# Reading Substitutions in an Antibody Fv Against a MazG-like Protein

The target is a bacterial NTP pyrophosphohydrolase MazG-like domain-containing protein.

Target sequence: MKLSELQSHIKEFDYAPEQSEHYFFKLIEEVGELSESIRKGKSGQPTLDELKGSVAEELYDVLYYVCALANIHGVNLEKTHELKEVLNKVKYNR

Starting Fv, numbered sequentially along its heavy (H:) and light (L:) chains: VH: QVQLQESGPGLVKPSQTLSLTCSFSGFSGSISWLSAGWIRQPSGKGLEWLAHINSKDRISYNPSLKSRLTISKDTSKNQVSLKITSVTAADTAVYFCARDRYRDNAFDSWGQGTLVTVSS VL: DIQMTQSTSSLSASVGDRVTITCRASQSISSWLNWYQQKPGKAVKLLIYWASRLQSGVPSRFSGSGSGTDYTLTISSLQQEDFATYFCQQNHGHIMTFGQGTKLEIK

Here is the predicted structure of the unmutated complex.
């Protein structure tokens, strides 16, 4: 699945551009949940039964809200990656 | 379609503990991923939110009632429960459970409600 | 606590009327406002979330608007099945509060 496809999927079900504070607050909450899951050592690729509270779940929820914020700001993250890679290849001689 | 059904005692004496159960059905899987709340309505009056438990098991209570409320989730039975201690006549109401919409922004599915009367 | 006020407790209208129900918050709630419909003997129904988003399966004659502290629910052409009690509800923070309700009655 491409990152742009994930953004489009999220936009279909969760798109409220006037609610930018909501998406930011949720992002911060999910970073907190991620911190807790790391501290509890729930790493690795979980099965469905293991997903709740895992590092994998919390990483995805952080990504979800990054994508939601990108959508409300009109940002395509795949294109932004391409632009950053042009700069990074020059800046870091890669 | 998710269905919610409240279960309660009907009649409770003052000073006792009121115990309510919300049963979830009509979907495959576990309520561990669902968010739910309890709301009550005294006769002829408006809706009063009581408690909420989200998909990550974070709990919020109505501050005016917090010392008397306990919400819990039993994922093995697909049930969410509410206890209210030290009840009085003011706790007489219809009690509803409700599910939050995707990612906790609105109550999009409600039970039919169960009447609880507090009387000596 | 954020107090929600529906200043009109009862409203009379006829089928076909345009009806507006108002809701006012004691402080800004940044469009964290939902509208619900309650009929006797029926489950409470979500109509509008995030002030203006129409819930799936709700007729398009229902709409929501507003920002800050002042919000409205509008029924563009009232139908017989729309006679009910309407509640606004805020969830700006972790504490949720409802308005007192507005009963919409047949004129």
């Amino acid at each position: 699945m491409k990152l742009s496809e994930l953004q489009s999927h999220i936009k279909e079900f969760d798109y409220a551009p006037e609610q930018s504070e909501h998406y930011f607050f949720k992002l911060i909450e999910e970073v907190g949940e991620l911190s807790e899951s790391i501290r509890k050592g729930k790493s690795g690729q979980p099965t469905l039964d293991e997903l709740k509270g895992s590092v994998a779940e919390e990483l995805y929820d952080v990504l979800y809200y990054v994508c939601a914020l990108a959508n409300i700001h009109g940002v395509n993250l795949e294109k932004t990656h391409e632009l950053k890679e042009v700069l990074n290849k020059v800046k870091y001689n890669r | 379609q998710v269905q919610l059904q409240e279960s309660g005692p009907g009649l409770v004496k003052p000073s006792q503990t009121l115990s309510l159960t919300c049963s979830f059905s009509g979907f495959s899987g576990s309520i561990s991923w669902l968010s739910a709340g309890w709301i009550r309505q005294p006769s002829g009056k408006g809706l009063e939110w009581l408690a909420h438990i989200n998909s990550k098991d974070r709990i919020s209570y109505n501050p005016s009632l917090k010392s008397r409320l306990t919400i819990s989730k039993d994922t093995s039975k697909n049930q969410v429960s509410l206890k209210i201690t030290s009840v009085t006549a003011a706790d007489t109401a219809v009690y509803f459970c409700a599910r939050d919409r995707y990612r906790d922004n609105a109550f999009d599915s409600w039970g039919q409600g169960t009447l609880v009367t507090v009387s000596s | 606590d954020i107090q929600m006020t529906q200043s009109t407790s009862s409203l009379s209208a006829s089928v076909g009327d345009r009806v507006t129900i108002t809701c006012r918050a004691s402080q800004s709630i940044s469009s964290w406002l939902n509208w619900y419909q309650q009929k006797p003997g029926k489950a409470v129904k979500l109509l509008i979330y995030w002030a203006s988003r129409l819930q799936s399966g709700v007729p398009s004659r229902f709409s929501g608007s507003g920002s800050g502290t002042d919000y409205t629910l509008t029924i563009s052409s009232l139908q017989q099945e729309d006679f009910a009690t309407y509640f606004c509800q805020q969830n700006h923070g972790h504490i949720m509060t409802f308005g007192q309700g507005t009963k919409l009655e047949i004129k």

Every structure here is predicted, and every outcome comes from comparing computed interfaces rather than from measurement.

## Mutant 1

Would you keep or drop phenylalanine in place of L:Trp32? Drop it; predicted binding suffers. This CDR-L1 tryptophan rests against target His22, and with the smaller ring no reliable complex emerges. The starting interface may need the broad indole surface.

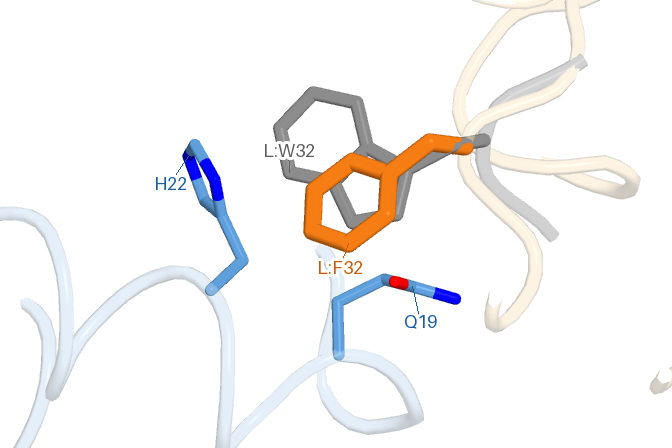
Phenylalanine (orange) in place of L:Trp32 (gray), with target Gln19 and His22 in blue. Here and below, any dashes link polar atoms that lie close in one sampled model; the description keeps to bonds found in a majority of the models.

## Mutant 2

True or false: tryptophan in place of H:Ser32, arginine in place of H:Trp33 and tyrosine in place of L:Ser31 weaken binding? True; predicted binding falls.

In the incumbent, the best design so far, H:Ser32 and L:Ser31 make backbone hydrogen bonds to target Lys52 and Gln19, respectively, while H:Trp33 covers target Leu51, Lys52 and Glu57. The mutant cannot be placed confidently, and no single substitution can be blamed.

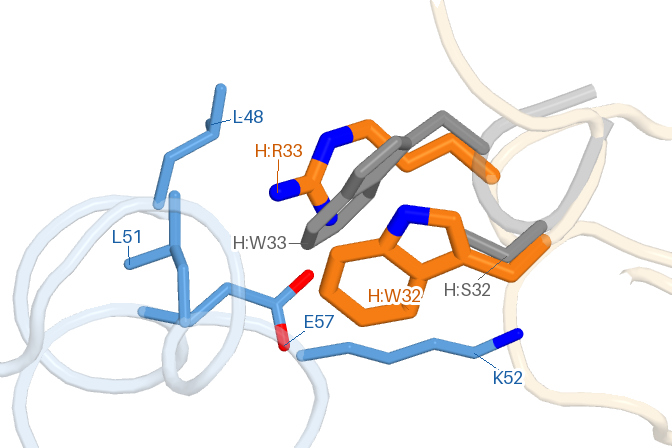
Tryptophan in place of H:Ser32 and arginine in place of H:Trp33, overlaid on the incumbent's pose near target Leu51, Lys52 and Glu57.

## Mutant 3

Would glutamate in place of H:Asp108 and phenylalanine in place of L:His92 disrupt binding? No, they greatly enhance predicted binding, and both carry forward.

L:His92 in CDR-L3 has no stable partner, whereas phenylalanine meets target Phe25. L:Trp32 also gains target Lys26 and L:Trp50 gains target Tyr23, though H:Tyr102 loosens from target Tyr64. Pairing two nonpolar rings plausibly explains the gain, since H:108 makes no lasting contact either way, but neither substitution is tested alone.

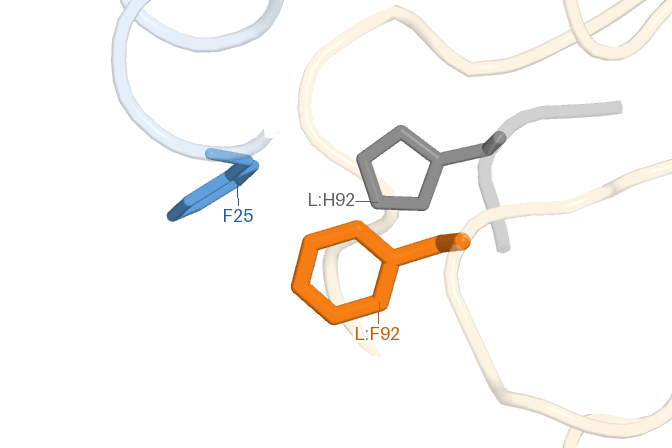
Phenylalanine in place of L:His92, with target Phe25.

## Mutant 4

Would you keep serine in place of H:Arg58 together with lysine in place of L:Arg53? Drop them; predicted binding suffers badly.

H:Arg58 in CDR-H2 forms salt bridges with target Glu33 and Glu36, which short, neutral serine cannot replace. In CDR-L2, lysine preserves a hydrogen bond to the backbone of target Tyr15 but loses the Ala16 contact and Glu18 salt bridge. Either substitution could contribute.

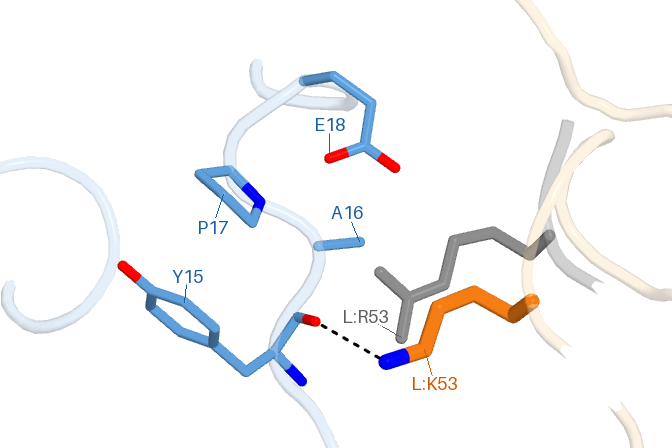
Lysine in place of L:Arg53, with target Tyr15, Ala16 and Glu18.

## Mutant 5

True or false: with aspartate in place of L:Asn91, the Fv binds less well than the incumbent? False; it is predicted to bind better and becomes the incumbent.

Neither residue at this CDR-L3 position steadily touches the target. Elsewhere, H:Asp57 settles against target Lys52 and L:Trp50 leaves target Tyr23. These shifts do not clearly explain the gain.

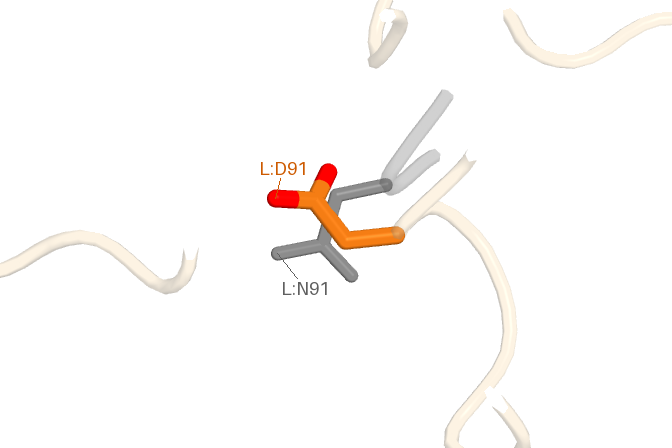
Aspartate in place of L:Asn91, with no target residue close enough to draw.

## Mutant 6

Would arginine in place of H:Lys56 and glutamine in place of H:Arg103 disrupt binding? Yes, modelled binding is severely disrupted.

H:Lys56 pairs with three target acids, Glu30, Glu58 and Asp61. H:Arg103 in CDR-H3 shares Asp61 and lies against target Tyr64 and Tyr65. The mutant has no dependable pose. Glutamine removes a charge and arginine may fit the lysine's site poorly, but their effects cannot be separated.

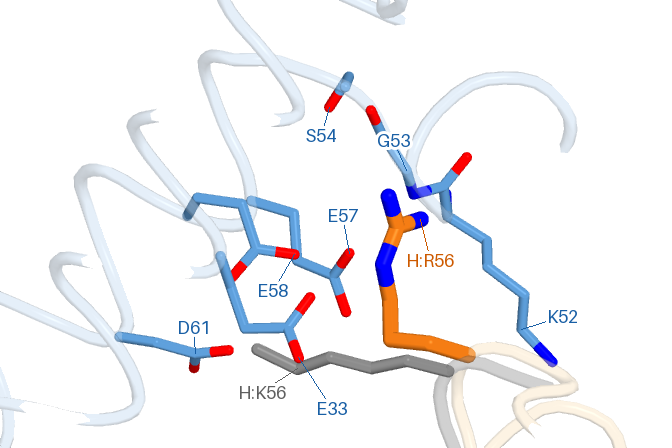
Arginine in place of H:Lys56, overlaid on the incumbent's pose near target Glu33, Glu57, Glu58 and Asp61.

## Mutant 7

Would you keep tyrosine in place of H:Lys56, phenylalanine in place of H:Asp57 and arginine in place of L:Trp50? Drop them; computed binding falls steeply.

The aromatics remove charges that pair with the target's acid cluster and Lys52. Arginine replaces a ring lying across target Ala16, Gln19 and His22. No convincing complex results, perhaps because both chains lose anchors at once.

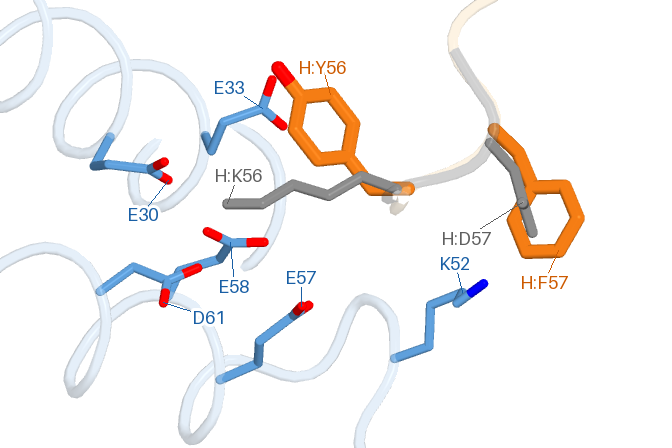
Tyrosine in place of H:Lys56 and phenylalanine in place of H:Asp57, overlaid on the incumbent's pose near target Glu30, Lys52, Glu58 and Asp61.

## Mutant 8

True or false: aspartate in place of L:Ser30 weakens binding? True; the mutant is predicted to bind far less well. The CDR-L1 serine only grazes target Glu21 and Phe25, but aspartate brings a negative charge beside Glu21. Repulsion is the likely cause, and renewed contact between L:Trp50 and target Tyr23 does not compensate.

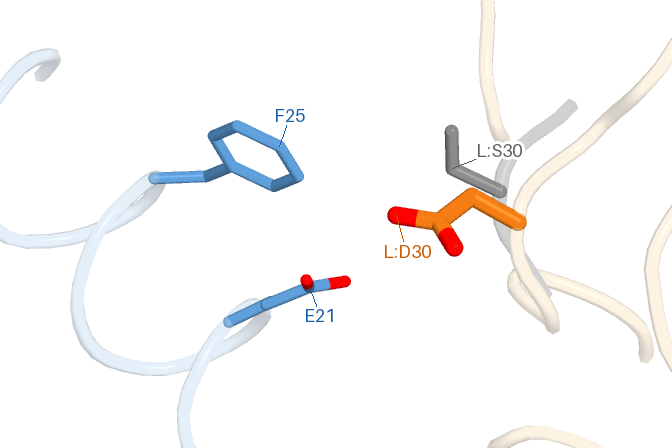
Aspartate in place of L:Ser30, with target Glu21 and Phe25.

## Mutant 9

Would asparagine in place of L:Trp32, with tyrosines in place of L:Ser52 and L:Arg53, disrupt binding? Yes, predicted binding weakens.

Tryptophan spans target His22, Phe25 and Lys26, while asparagine merely brushes His22. L:Tyr53 keeps target Ala16 but trades the Glu18 salt bridge for a hydrogen bond, and L:52 stays marginal at target Gln19. Lost aromatic surface is one reasonable suspect.

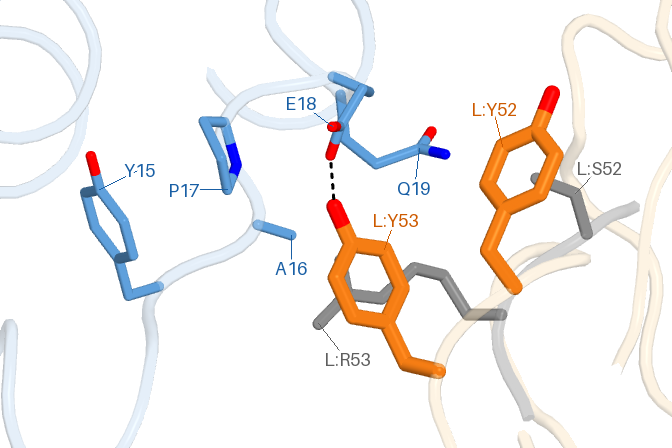
Tyrosines in place of L:Ser52 and L:Arg53, with target Ala16, Glu18 and Gln19.

## Mutant 10

Would you keep threonine in place of H:Ser32, arginine in place of H:Trp33 and glycine in place of H:Asp57? Drop them; expected binding suffers greatly.

The incumbent's three residues hold target Lys52 through hydrogen bonds, ring packing and a salt bridge. The mutant's placement is uncertain. Removing an acid and adding a positive charge probably makes this site unwelcoming to lysine.

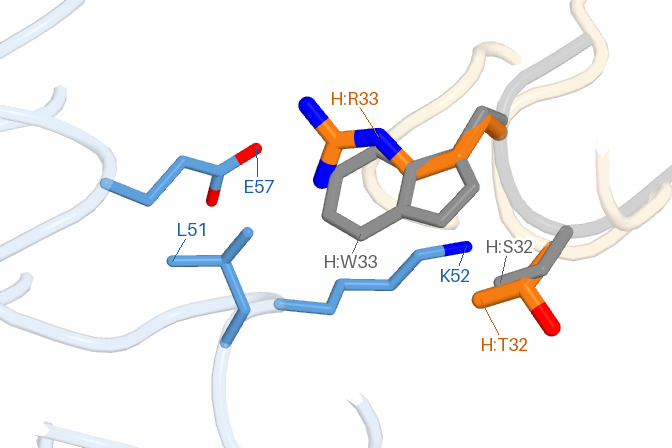
Threonine in place of H:Ser32 and arginine in place of H:Trp33, overlaid on the incumbent's pose near target Leu51, Lys52 and Glu57.

## Mutant 11

True or false: histidine in place of L:Ser30, phenylalanine in place of L:Trp32 and methionine in place of L:Arg53 weaken binding? False; predicted binding improves, and all three join the incumbent.

Histidine hydrogen-bonds to target Glu21 and lies against it and Phe25, which serine hardly reaches. Phenylalanine retains target His22 and Phe25 but loses Lys26. Methionine gives up the salt bridge to target Glu18 and rests along Ala16 and Gln19. Nearby, L:Trp50 hydrogen-bonds to target His22 and regains Tyr23, while L:Ser52 bonds to target Gln19.

The same phenylalanine hurts in mutant 1, so its new neighbours may accommodate it or outweigh its cost.

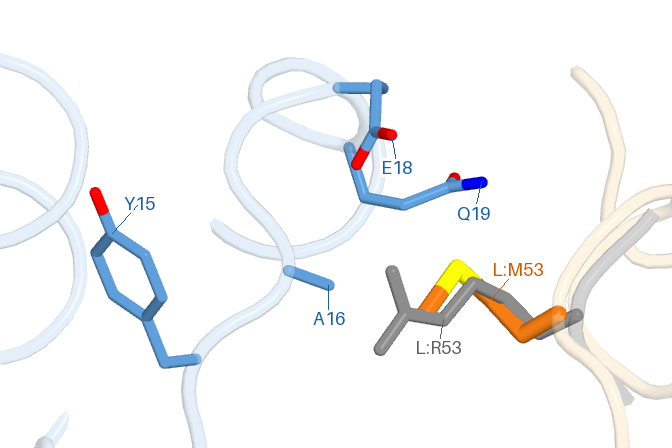
Methionine in place of L:Arg53, with target Ala16, Glu18 and Gln19.

## Mutant 12

Would threonine in place of H:Arg58 disrupt binding? Yes, computed binding declines. Arginine's salt bridges to target Glu33 and Glu36 vanish, and threonine finds no steady partner. This lone substitution supports what mutant 4 suggests: these acids favour a long, positive side chain.

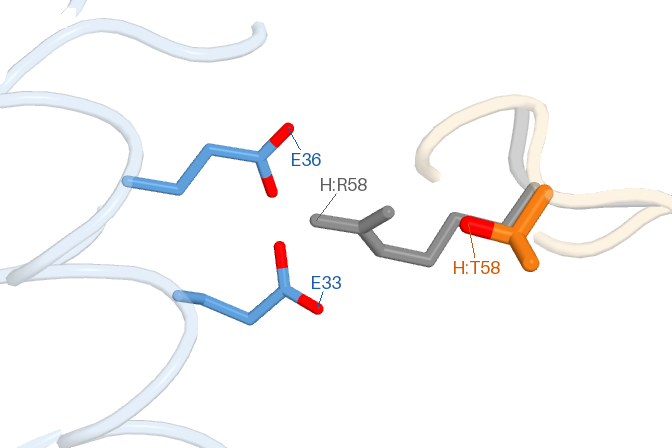
Threonine in place of H:Arg58, with target Glu33 and Glu36.

## Mutant 13

Would you keep or drop phenylalanine in place of H:Ser55? Drop it; modelled binding suffers. The backbone hydrogen bond from this CDR-H2 position to target Lys52 survives, so the contacts leave the decline unexplained.

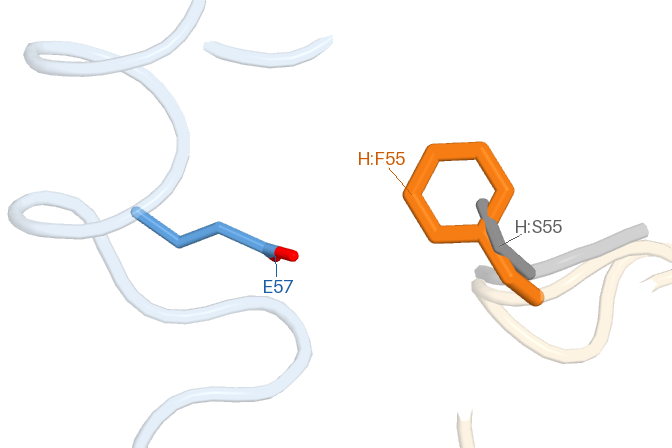
Phenylalanine in place of H:Ser55, with target Glu57.

## Mutant 14

True or false: leucine in place of H:Asp104 and phenylalanine in place of L:Met53 weaken binding? True; predicted binding drops sharply.

Leucine loses the CDR-H3 aspartate's faint contact with target His22. Phenylalanine still meets target Ala16 and Gln19, but the hydrogen bond from L:Ser52 to Gln19 disappears. These modest changes do not fully account for so large a loss.

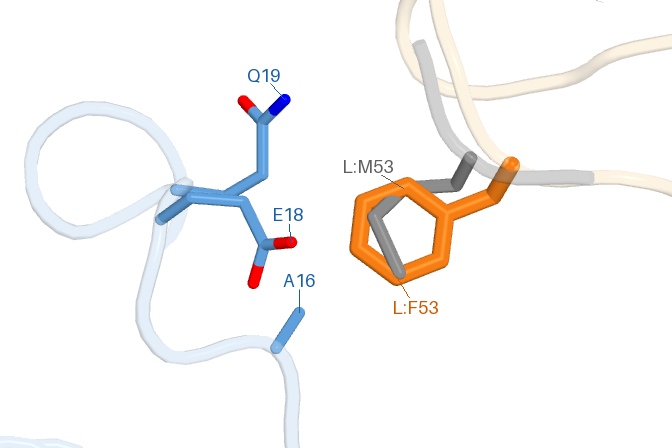
Phenylalanine in place of L:Met53, with target Ala16, Glu18 and Gln19.

## Mutant 15

Would phenylalanine in place of H:Ile31 and tyrosine in place of H:Ser60 disrupt binding? No, predicted binding looks undisturbed, and the incumbent stays. Neither position engages the target steadily, before or after. H:Lys56 gains a salt bridge to target Glu57 while H:Ser32 loses a hydrogen bond to target Lys52, changes that may cancel.

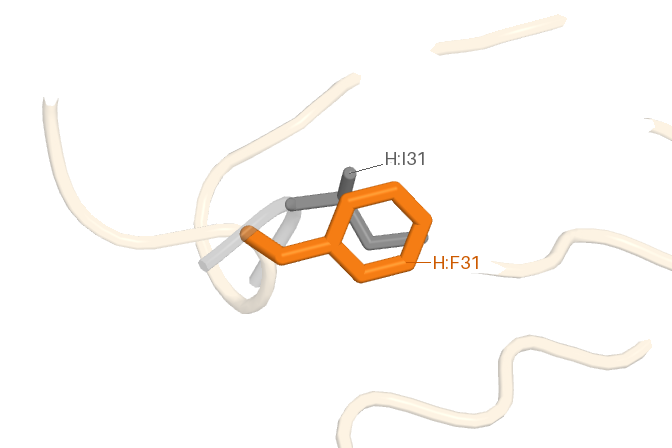
Phenylalanine in place of H:Ile31, with no target residue close enough to draw.

## Mutant 16

Would you keep or drop phenylalanine in place of H:Tyr102? Either way; computed binding hardly shifts, so tyrosine stays. Both rings only skim target Tyr64, suggesting that the hydroxyl contributes little.

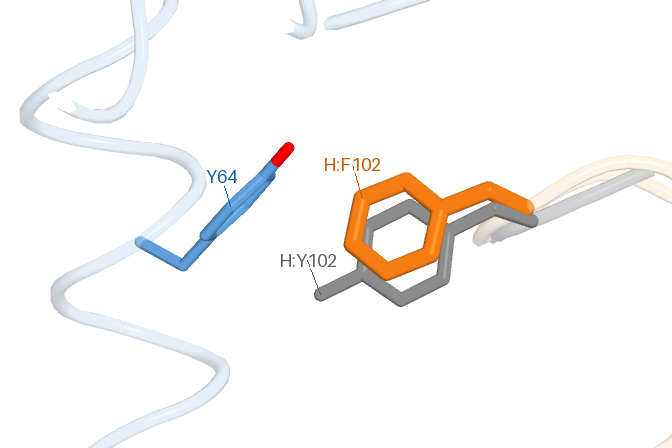
Phenylalanine in place of H:Tyr102, with target Tyr64.

## Mutant 17

True or false: phenylalanine in place of H:Trp33 weakens binding? False; it is predicted to bind about as well, and the incumbent remains. The smaller CDR-H1 ring keeps target Leu51 and Lys52 but loses Glu57, and H:Ser55 loses its backbone bond to Lys52. The remaining contacts appear sufficient.

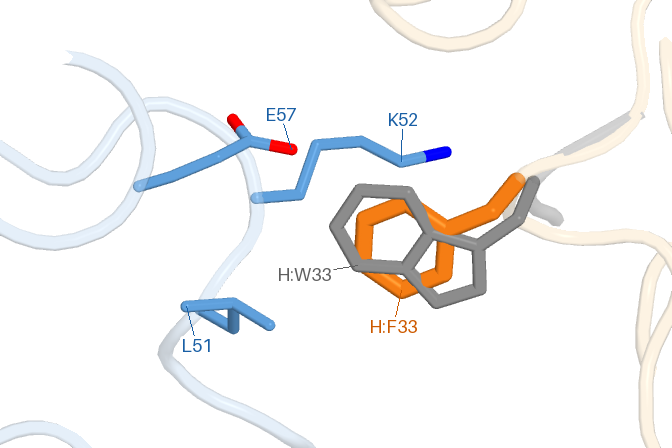
Phenylalanine in place of H:Trp33, with target Leu51, Lys52 and Glu57.

## Mutant 18

Would tyrosine in place of H:Trp33 disrupt binding? No, modelled binding is about the same, and tryptophan stays. Tyrosine gives up target Leu51 but still lies against Lys52 and Glu57, adding hydrogen bonds to Glu57 and the Lys52 backbone. These may offset the lost packing.

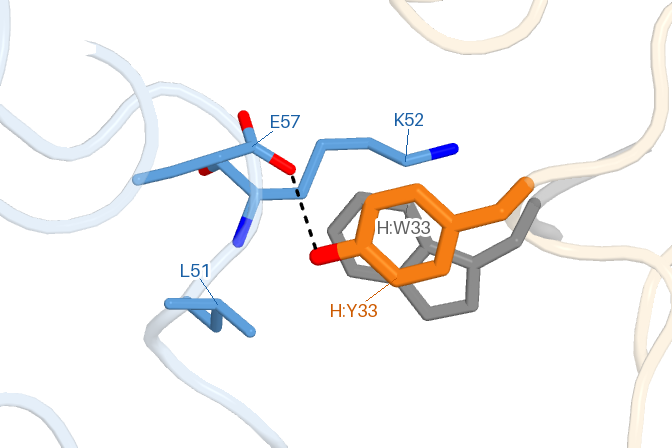
Tyrosine in place of H:Trp33, with target Leu51, Lys52 and Glu57.

## What the target wants

The best design is mutant 11, which carries H:Glu108, L:His30, L:Phe32, L:Met53, L:Asp91 and L:Phe92. It is predicted to bind far better than the start, with moderate confidence in its interface.

Final sequence: VH: QVQLQESGPGLVKPSQTLSLTCSFSGFSGSISWLSAGWIRQPSGKGLEWLAHINSKDRISYNPSLKSRLTISKDTSKNQVSLKITSVTAADTAVYFCARDRYRDNAFESWGQGTLVTVSS VL: DIQMTQSTSSLSASVGDRVTITCRASQSIHSFLNWYQQKPGKAVKLLIYWASMLQSGVPSRFSGSGSGTDYTLTISSLQQEDFATYFCQQDFGHIMTFGQGTKLEIK

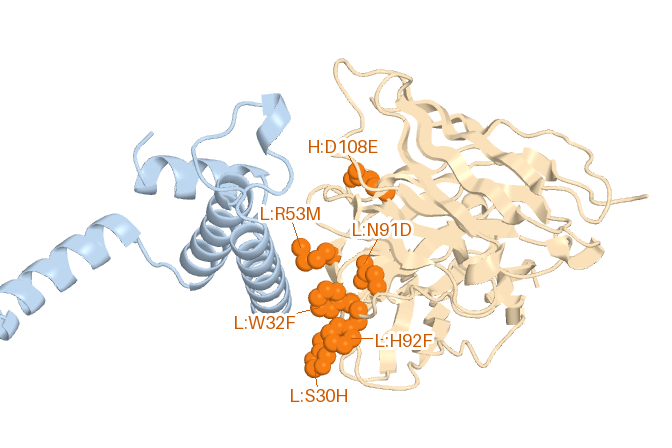
The final complex, with the target pale blue, the binder pale orange and side chains that differ from the start as orange spheres.

On the heavy chain, the predictions favour long, positive side chains at H:56, H:58 and H:103, facing target Glu30, Glu33, Glu36, Glu58 and Asp61. Only H:Arg58 is tested alone. Around target Lys52, they favour serines at H:32 and H:55, an acid at H:57 and an aromatic at H:33, where tryptophan, phenylalanine and tyrosine serve about equally.

On the light chain, they favour rings at L:30, L:32, L:50 and L:92 against the target helix from Glu21 to Phe25. Beside these, L:Met53 lies along target Ala16 and Gln19, and L:Ser52 supplies a hydrogen bond.

The predictions argue against an acid at L:30, a short neutral residue at H:58 and phenylalanine at H:55. They also disfavour combinations that strip the heavy chain's salt bridges or exchange interface aromatics for arginine or asparagine.